Student: The target is a bacterial methylated-DNA--[protein]-cysteine S-methyltransferase, with this sequence: MNFKEKVIKIVKAIPKGKVLSYGQVASLAGFPRGARHVGGVLMTESEKFKLPWHRVINAQGGLSTYRLGFASLQKRKLQKEGLKFNQKEKIKLKEYTWEPSASFLTKIGFSDEEALKELERQNT

The starting nanobody, numbered sequentially rather than by an antibody scheme, is: QVQLVESGGGLVQAGGSLRLSCAASGSITNILWHGWYRQAPGKQRELVATILNDGVTLYADSVKGRFTISRDNAKNTVYLQMNSLKPEDTAVYYCRHVAAGRTRNISYWGQGTQVTVSS

Predicted starting complex, target first:
């Protein structure tokens, strides 16, 4: 799988009530510094693949700006899924970040090496 | 407190085999996975083999097809069968048991066993 394909599969699999940051998606997809590239993939591919783009947020727990004027819509979608925002319109990442299992990653076509790297990251 | 003890290391010729054992002094509840790590001099410690609670095994590319992780729950022991050994496999090998904790996972580590592969 290439980076774009991994981003699509990762984002599609984010459970209701959970989130990932752009950086976290990029790291899972094998390009840790590729947060901006994740934004590009979401811009071009979300409608086609019906991606839950609203579950991808910034590293501070705040709303995405990759789609102009969509921050209110993103907030409403996340609130409907049970996420609670503070006064600065941010969520507690510790509470809502999705931690995919190594078994899940291999099921969706990640290599052993990729799944081991994520297992390490989750246990550091 | 549970202790992990590795054994089975030693000196072996290239192309040879070794079987490492990691014995736990007692049962560990809520095990999530077991792993074998290795650390060569001057290198970072790396995870080379993992067995998950559901029995799925994962291997680093450098060892896949040559190493096999397994466990014997009756003996509280995890094994690493190492075949077709190469000089680059020379390292201290450590076992790790990871269990679910209340707020974070708990890791148990062995003290390590030396594996030396000569050409």
């Amino acid at each position: 799988m290439n980076f774009k394909e991994k981003v699509i599969k990762i984002v599609k699999a984010i459970p209701k009530g959970k989130v990932l940051s752009y950086g976290q998606v990029a790291s899972l997809a094998g390009f840790p510094r590729g947060a901006r590239h994740v934004g590009g993939v979401l811009m071009t591919e979300s409608e086609k693949f019906k991606l839950p783009w609203h579950r991808v947020i910034n590293a501070q727990g705040g709303l995405s700006t990759y789609r102009l004027g969509f921050a209110s819509l993103q907030k409403r979608k996340l609130q409907k899924e049970g996420l609670k925002f503070n006064q600065k319109e941010k969520i507690k990442l510790k509470e809502y970040t999705w931690e995919p299992s190594a078994s899940f990653l291999t099921k969706i076509g990640f290599s052993d090496e990729e799944a081991l790297k994520e297992l390490e990251r989750q246990n550091t | 407190q549970v202790q992990l003890v590795e054994s089975g290391g030693g000196l072996v010729q290239a192309g040879g085999s070794l079987r490492l054992s990691c014995a736990a002094s007692g049962s560990i509840t809520n095990i999530l996975w077991h792993g074998w790590y290795r650390q060569a001099p001057g290198k970072q410690r790396e995870l080379v083999a993992t067995i998950l609670n559901d029995g799925v095994t994962l291997y680093a590319d450098s060892v896949k097809g040559r190493f096999t992780i397994s466990r014997d729950n009756a003996k509280n022991t995890v094994y690493l069968q190492m075949n077709s050994l190469k000089p680059e496999d020379t390292a201290v090998y450590y076992c790790r048991h990871v269990a679910a904790g209340r707020t974070r996972n708990i890791s148990y580590w062995g003290q390590g066993t030396q594996v030396t592969v000569s050409s």

Tutor: Every structure and outcome here is computed, so each verdict reflects a prediction, not a laboratory measurement.

Student: What does L58F do? The nanobody's Leu58, in CDR2, rests against the target's Asp112 and Leu116.

Tutor: It comes out far behind in the prediction, and the mutant has no reliable binding pose. Phenylalanine is hydrophobic too, but its broad, rigid ring may not fit where leucine does.

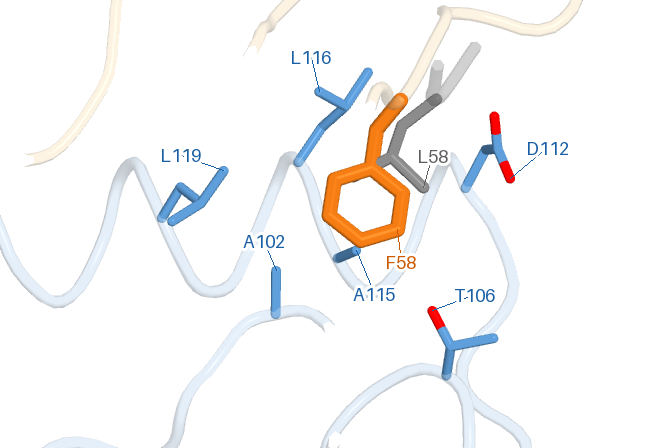
L58F near target Ala102, Asp112, Ala115 and Leu116, with the old side chain gray, the new one orange and target residues blue. Throughout, dashed lines are the polar contacts of just the one model drawn; the description keeps to bonds found in a majority of the models.

Student: And L52F? Leu52, also in CDR2, lies against the target's Ala102 and Ser103.

Tutor: This mutant ranks far lower, with no dependable placement on the target. There are no new contacts to interpret, but the ring may crowd the start of that helix.

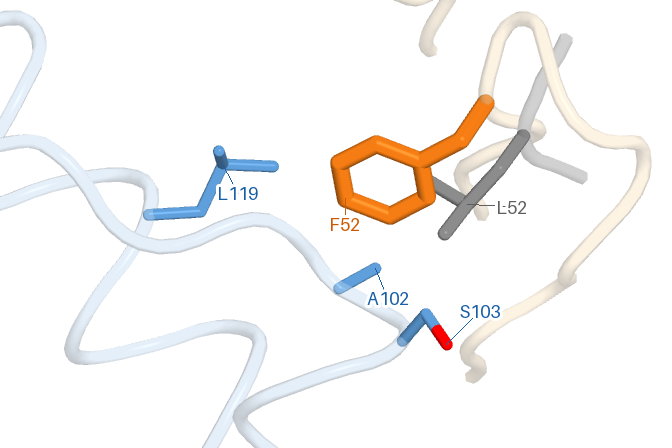
L52F beside target Ala102, Ser103 and Leu119.

Student: Asp54 in CDR2 only grazes the target's Ser103. How does D54Y fare?

Tutor: It is predicted to be very harmful, leaving the complex uncertain. So light a contact hardly explains that. Perhaps the CDR2 turn needs a small polar residue to keep its shape.

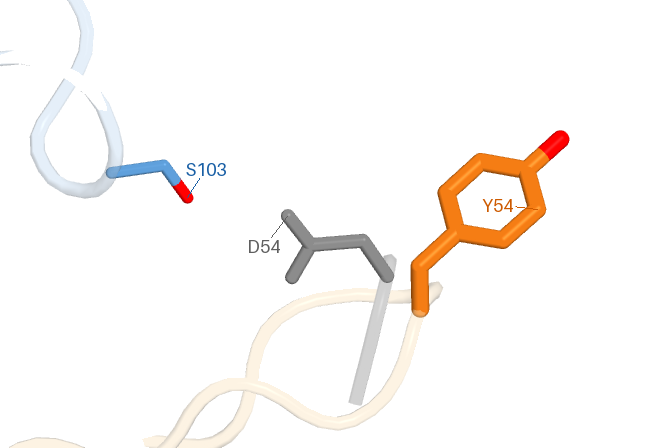
D54Y laid onto the earlier design's pose, near target Ser103.

Student: What about L52D, putting a charge where leucine meets the target's Ala102 and Ser103?

Tutor: It comes out ahead and becomes the baseline. Asp52 still touches Ala102 and adds a hydrogen bond to the backbone of Ser103. The nanobody's Asp54 and Val56 settle against that patch, while its Trp33, Arg96 and Asn105 lose contacts with target Asn123. The first turn of a helix exposes backbone NH groups, which probably makes a polar neighbour welcome.

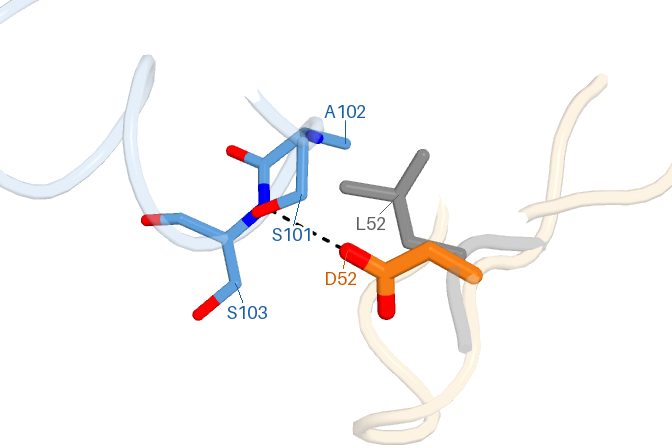
L52D, with the old binder laid onto the new pose, near target Ser101, Ala102 and Ser103.

Student: In this baseline, Leu58 nestles among the target's Ala102, Asp112, Ala115 and Leu116. What happens with L58K?

Tutor: The mutant ranks lower. Lysine keeps those contacts, forms a salt bridge with Asp112 and hydrogen-bonds to target Thr106. Still, the site is largely nonpolar, and the new bonds may not repay the cost of partly burying a charge and losing leucine's branched shape.

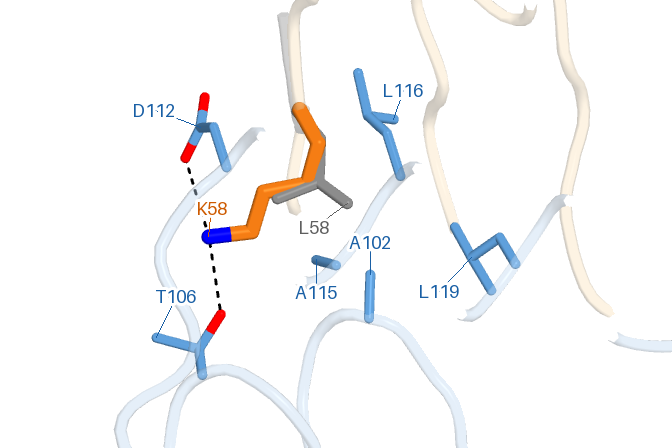
L58K among target Ala102, Thr106, Asp112, Ala115 and Leu116.

Student: Tyr59 in CDR2 hydrogen-bonds through its backbone to the target's Asp112. Does Y59A change things?

Tutor: It is predicted to be harmless, with no real gain, so the baseline stays. Alanine makes the same backbone bond, which suggests the ring contributes little here.

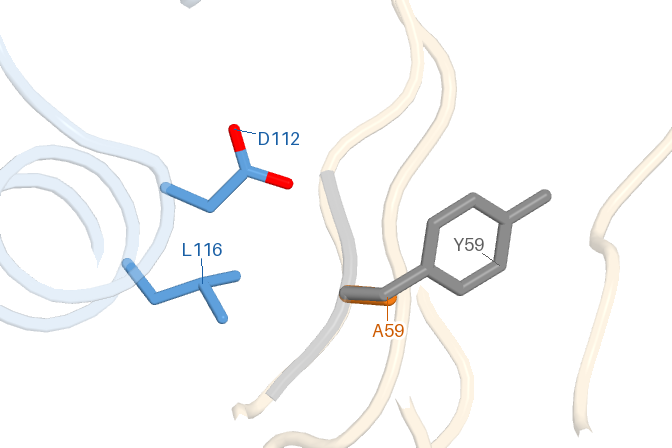
Y59A near target Asp112 and Leu116.

Student: Over in CDR3, Val98 just brushes the target's Asn123. What of V98F?

Tutor: That comes out behind in the prediction. The ring does lie against Asn123, but the nanobody's Asp54 loses a hydrogen bond to target Ser103, and its Thr103 loses contact with target Lys18 and Tyr96. The added bulk may shift the binder, costing more than it gains.

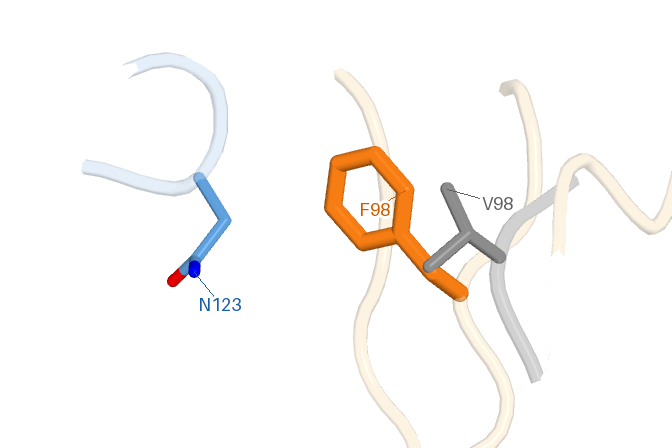
V98F beside target Asn123.

Student: Asp52 touches the target's Ala102 and bonds to the Ser103 backbone. How does D52Q compare?

Tutor: It ranks about level, and aspartate stays. Glutamine keeps the Ala102 contact without the hydrogen bond, while the nanobody's Tyr37 and Arg96 gain bonds to target Glu120 and Asn123. So neither the charge nor that particular bond seems essential. A polar side chain of modest size may be enough.

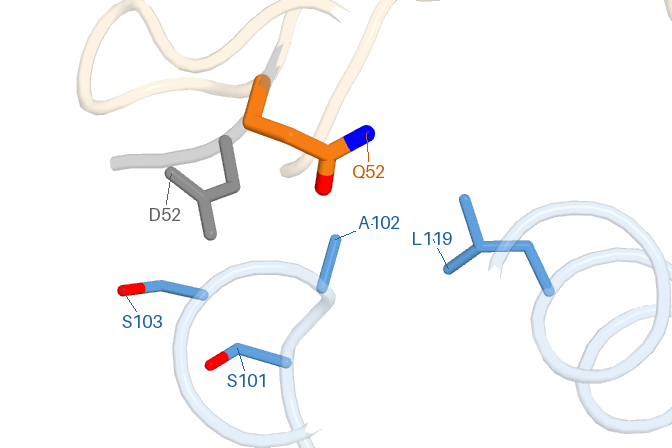
D52Q near target Ser101, Ala102, Ser103 and Leu119.

Student: And Y59F, removing the hydroxyl from the tyrosine whose backbone bonds to target Asp112?

Tutor: The predicted effect is neutral, so tyrosine is kept. The backbone bond survives, although a few contacts elsewhere drop away. As with alanine, the main chain appears to do the work.

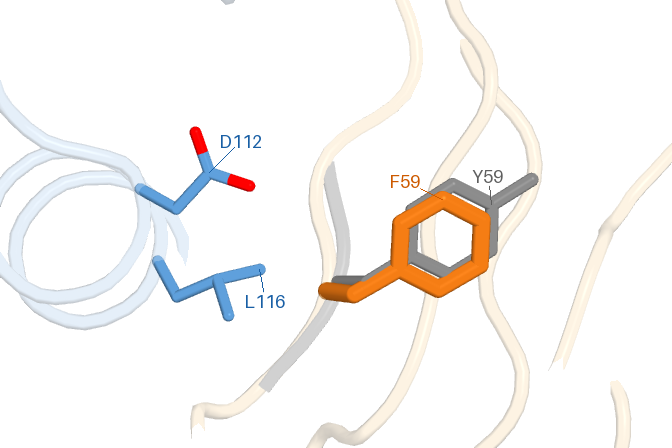
Y59F near target Asp112 and Leu116.

Student: Val56 in CDR2 sits against the target's Ala102 and Ser103. What does V56T do?

Tutor: It is predicted to be helpful, and joins Asp52 in the baseline. Threonine keeps the same contacts. Elsewhere, the nanobody's Tyr37 bonds to target Glu120, Thr50 meets Leu116, and Arg96 bonds to the Asn123 backbone, while CDR3 gives up contacts with target Lys18, Lys94 and Tyr96. Threonine has valine's shape with a hydroxyl in place of a methyl, which may suit this partly polar patch, though it shows no hydrogen bond of its own to the target.

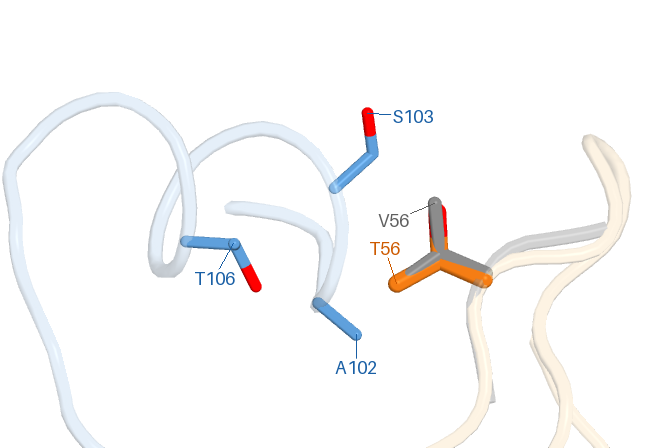
V56T near target Ala102, Ser103 and Thr106.

Student: What about L58G, removing the side chain that sits among target Ala102, Asp112, Ala115 and Leu116?

Tutor: It falls far behind, and the prediction no longer settles on a pose. Glycine would leave the hollow empty and loosen the backbone. Taken with phenylalanine and lysine, this suggests the site wants a nonpolar side chain of leucine's size and shape.

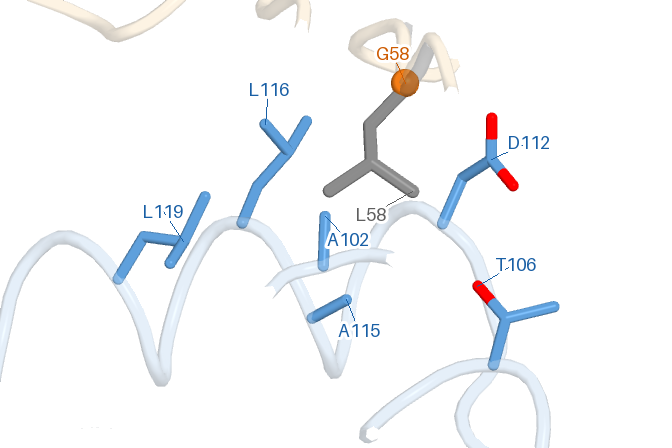
L58G laid onto the earlier design's pose, near target Ala102, Asp112, Ala115 and Leu116.

Student: Thr56 now touches the target's Ala102 and Ser103. How does T56A turn out?

Tutor: It ranks lower. Alanine reaches Ser103 but not Ala102. The nanobody's Asp52 also loses Ala102, and Asp54 loses its bond to Ser103. Threonine's branched side chain probably helps seat this whole stretch of CDR2.

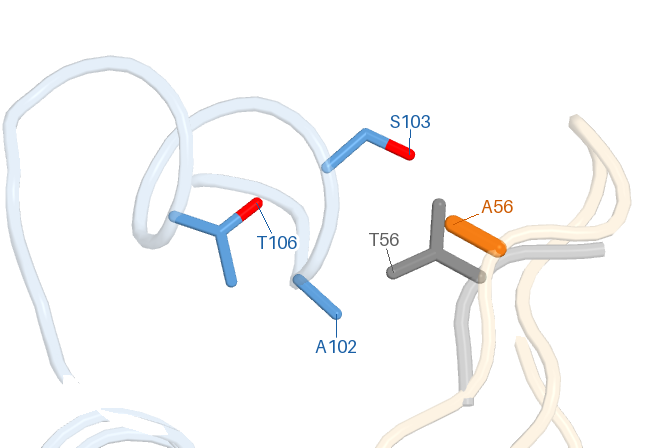
T56A near target Ala102, Ser103 and Thr106.

Student: And D52W, replacing the aspartate that contacts target Ala102 and the Ser103 backbone?

Tutor: The mutation is predicted to be harmful. Tryptophan spreads over target Ser101, Ala102 and Leu119, but the hydrogen bond goes. The nanobody's Trp33 and Thr50 both lose Leu119, and Thr50 loses Leu116. The ring seems to gain its contacts at its neighbours' expense, in keeping with phenylalanine's poor showing here.

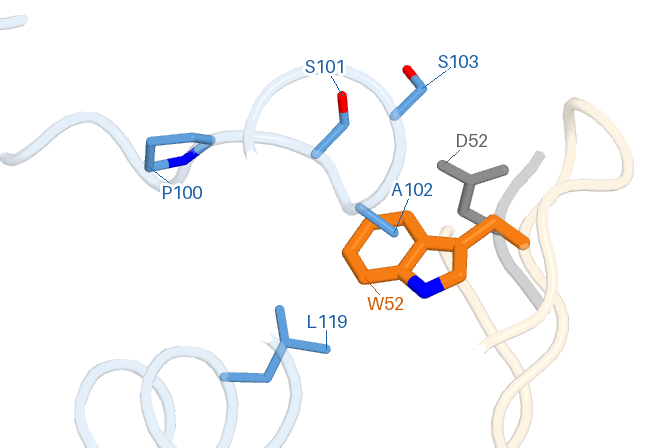
D52W near target Pro100, Ser101, Ala102, Ser103 and Leu119.

Student: Thr50 in CDR2 leans on the target's Leu116 and Leu119. What comes of T50Y?

Tutor: That mutant ranks far lower. Tyrosine touches target Ala102 and Leu119 but not Leu116. The nanobody's Asp52 loses Ala102, and both Asp52 and Asp54 lose their hydrogen bonds to Ser103. The large ring likely wedges CDR2 away from the helix.

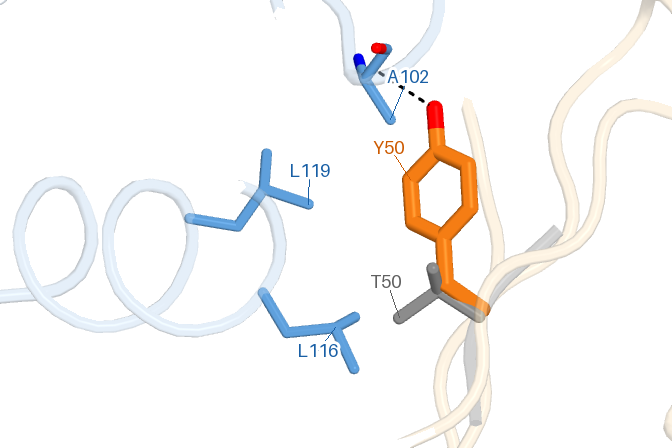
T50Y among target Ala102, Leu116 and Leu119.

Student: What if T56R replaces the threonine resting on target Ala102 and Ser103?

Tutor: It comes out behind in the prediction. Arginine keeps Ser103 and reaches target Thr106 with a hydrogen bond, but gives up Ala102, while the nanobody's Thr50 loses target Leu119. Alanine also lost Ala102, so a compact side chain covering that residue may matter more than extra reach.

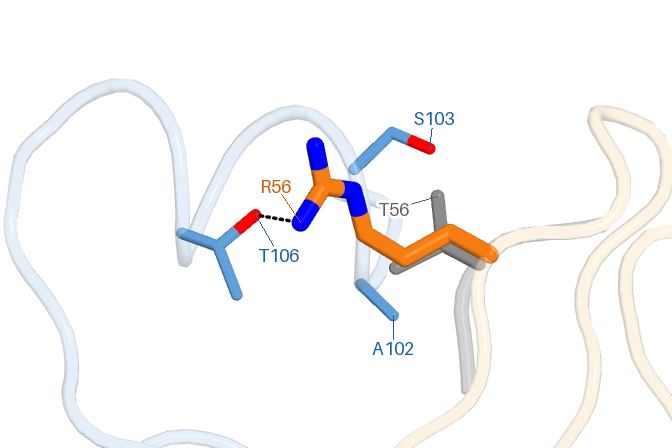
T56R near target Ala102, Ser103 and Thr106.

Student: Leu32, in CDR1, has no consistent contact with the target. How does L32K do?

Tutor: This mutant ranks higher, and Lys32 is carried into the baseline. It forms a salt bridge with Glu99 in a target loop. Nearby, the nanobody's Asn105 comes to rest against target Asn123, while Arg96 loses its bond to that residue's backbone. The likely benefit is a new charge pair at the rim, where lysine can stay partly in water and no leucine contact is sacrificed.

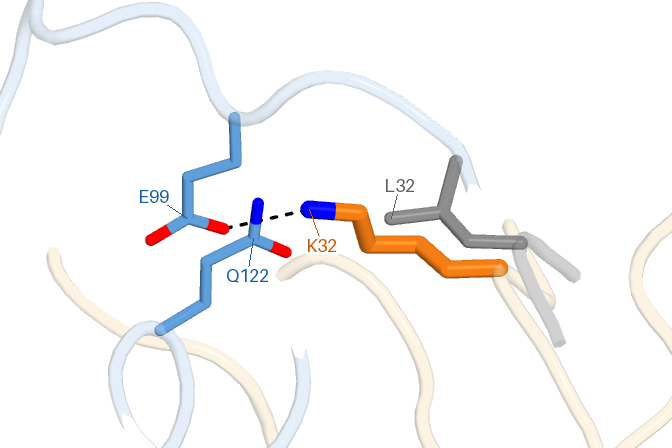
L32K near target Glu99 and Gln122.

Student: The nanobody's Thr103, in CDR3, lies against the target's Glu95. What about T103V?

Tutor: The ranking is essentially unchanged, so threonine stays. Valine leaves Glu95 and only skims target Lys94. This position's partners vary from mutant to mutant, suggesting a loose, peripheral contact.

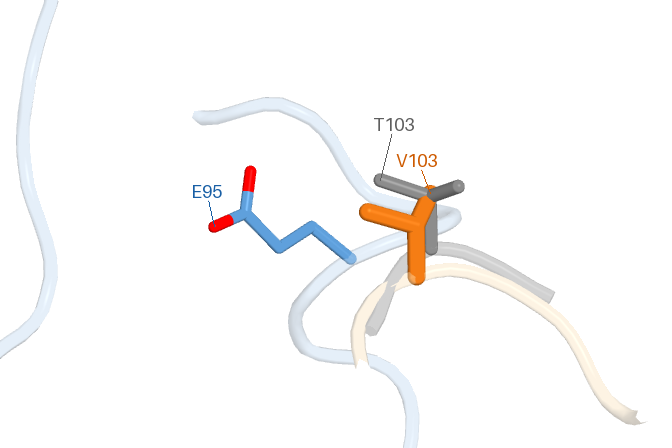
T103V near target Glu95.

Student: Which design is best overall?

Tutor: The one carrying L52D, V56T and L32K, which ranks far above the start and has a confidently predicted interface. Its sequence is: QVQLVESGGGLVQAGGSLRLSCAASGSITNIKWHGWYRQAPGKQRELVATIDNDGTTLYADSVKGRFTISRDNAKNTVYLQMNSLKPEDTAVYYCRHVAAGRTRNISYWGQGTQVTVSS

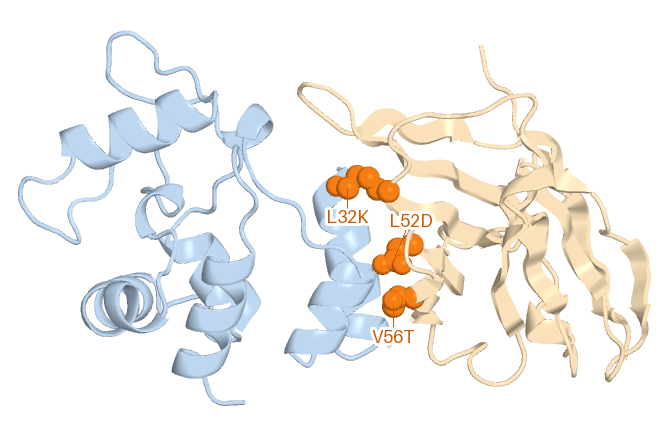
The whole final complex, with the target pale blue, the binder pale orange and side chains that differ from the start as orange spheres.

Student: So what does this target want from a binder?

Tutor: The predictions favor a close fit of CDR2 against the target's last two helices. On the nanobody, that means leucine at 58, filling the hollow lined by target Ala102, Asp112, Ala115 and Leu116, and a small residue such as threonine at 50, against Leu116 and Leu119. Facing target Ala102 and Ser103, they favor aspartate or glutamine at 52, aspartate over tyrosine at 54, and threonine at 56. At the rim, they favor lysine at 32 to pair with target Glu99.

The nanobody's Trp33, Tyr37, Leu47, Lys64 and Arg96 also contact the target's last helix, though no mutant tests them. Position 59 works through its backbone and tolerates alanine or phenylalanine, and nanobody position 103 accepts valine.

The predictions disfavor aromatic bulk at 50, 52, 54, 58 and 98, lysine or glycine at 58, and a side chain at 56 that is too short or too long to sit on target Ala102. An extra hydrogen bond or salt bridge does not appear to make up for a poorer fit at the centre.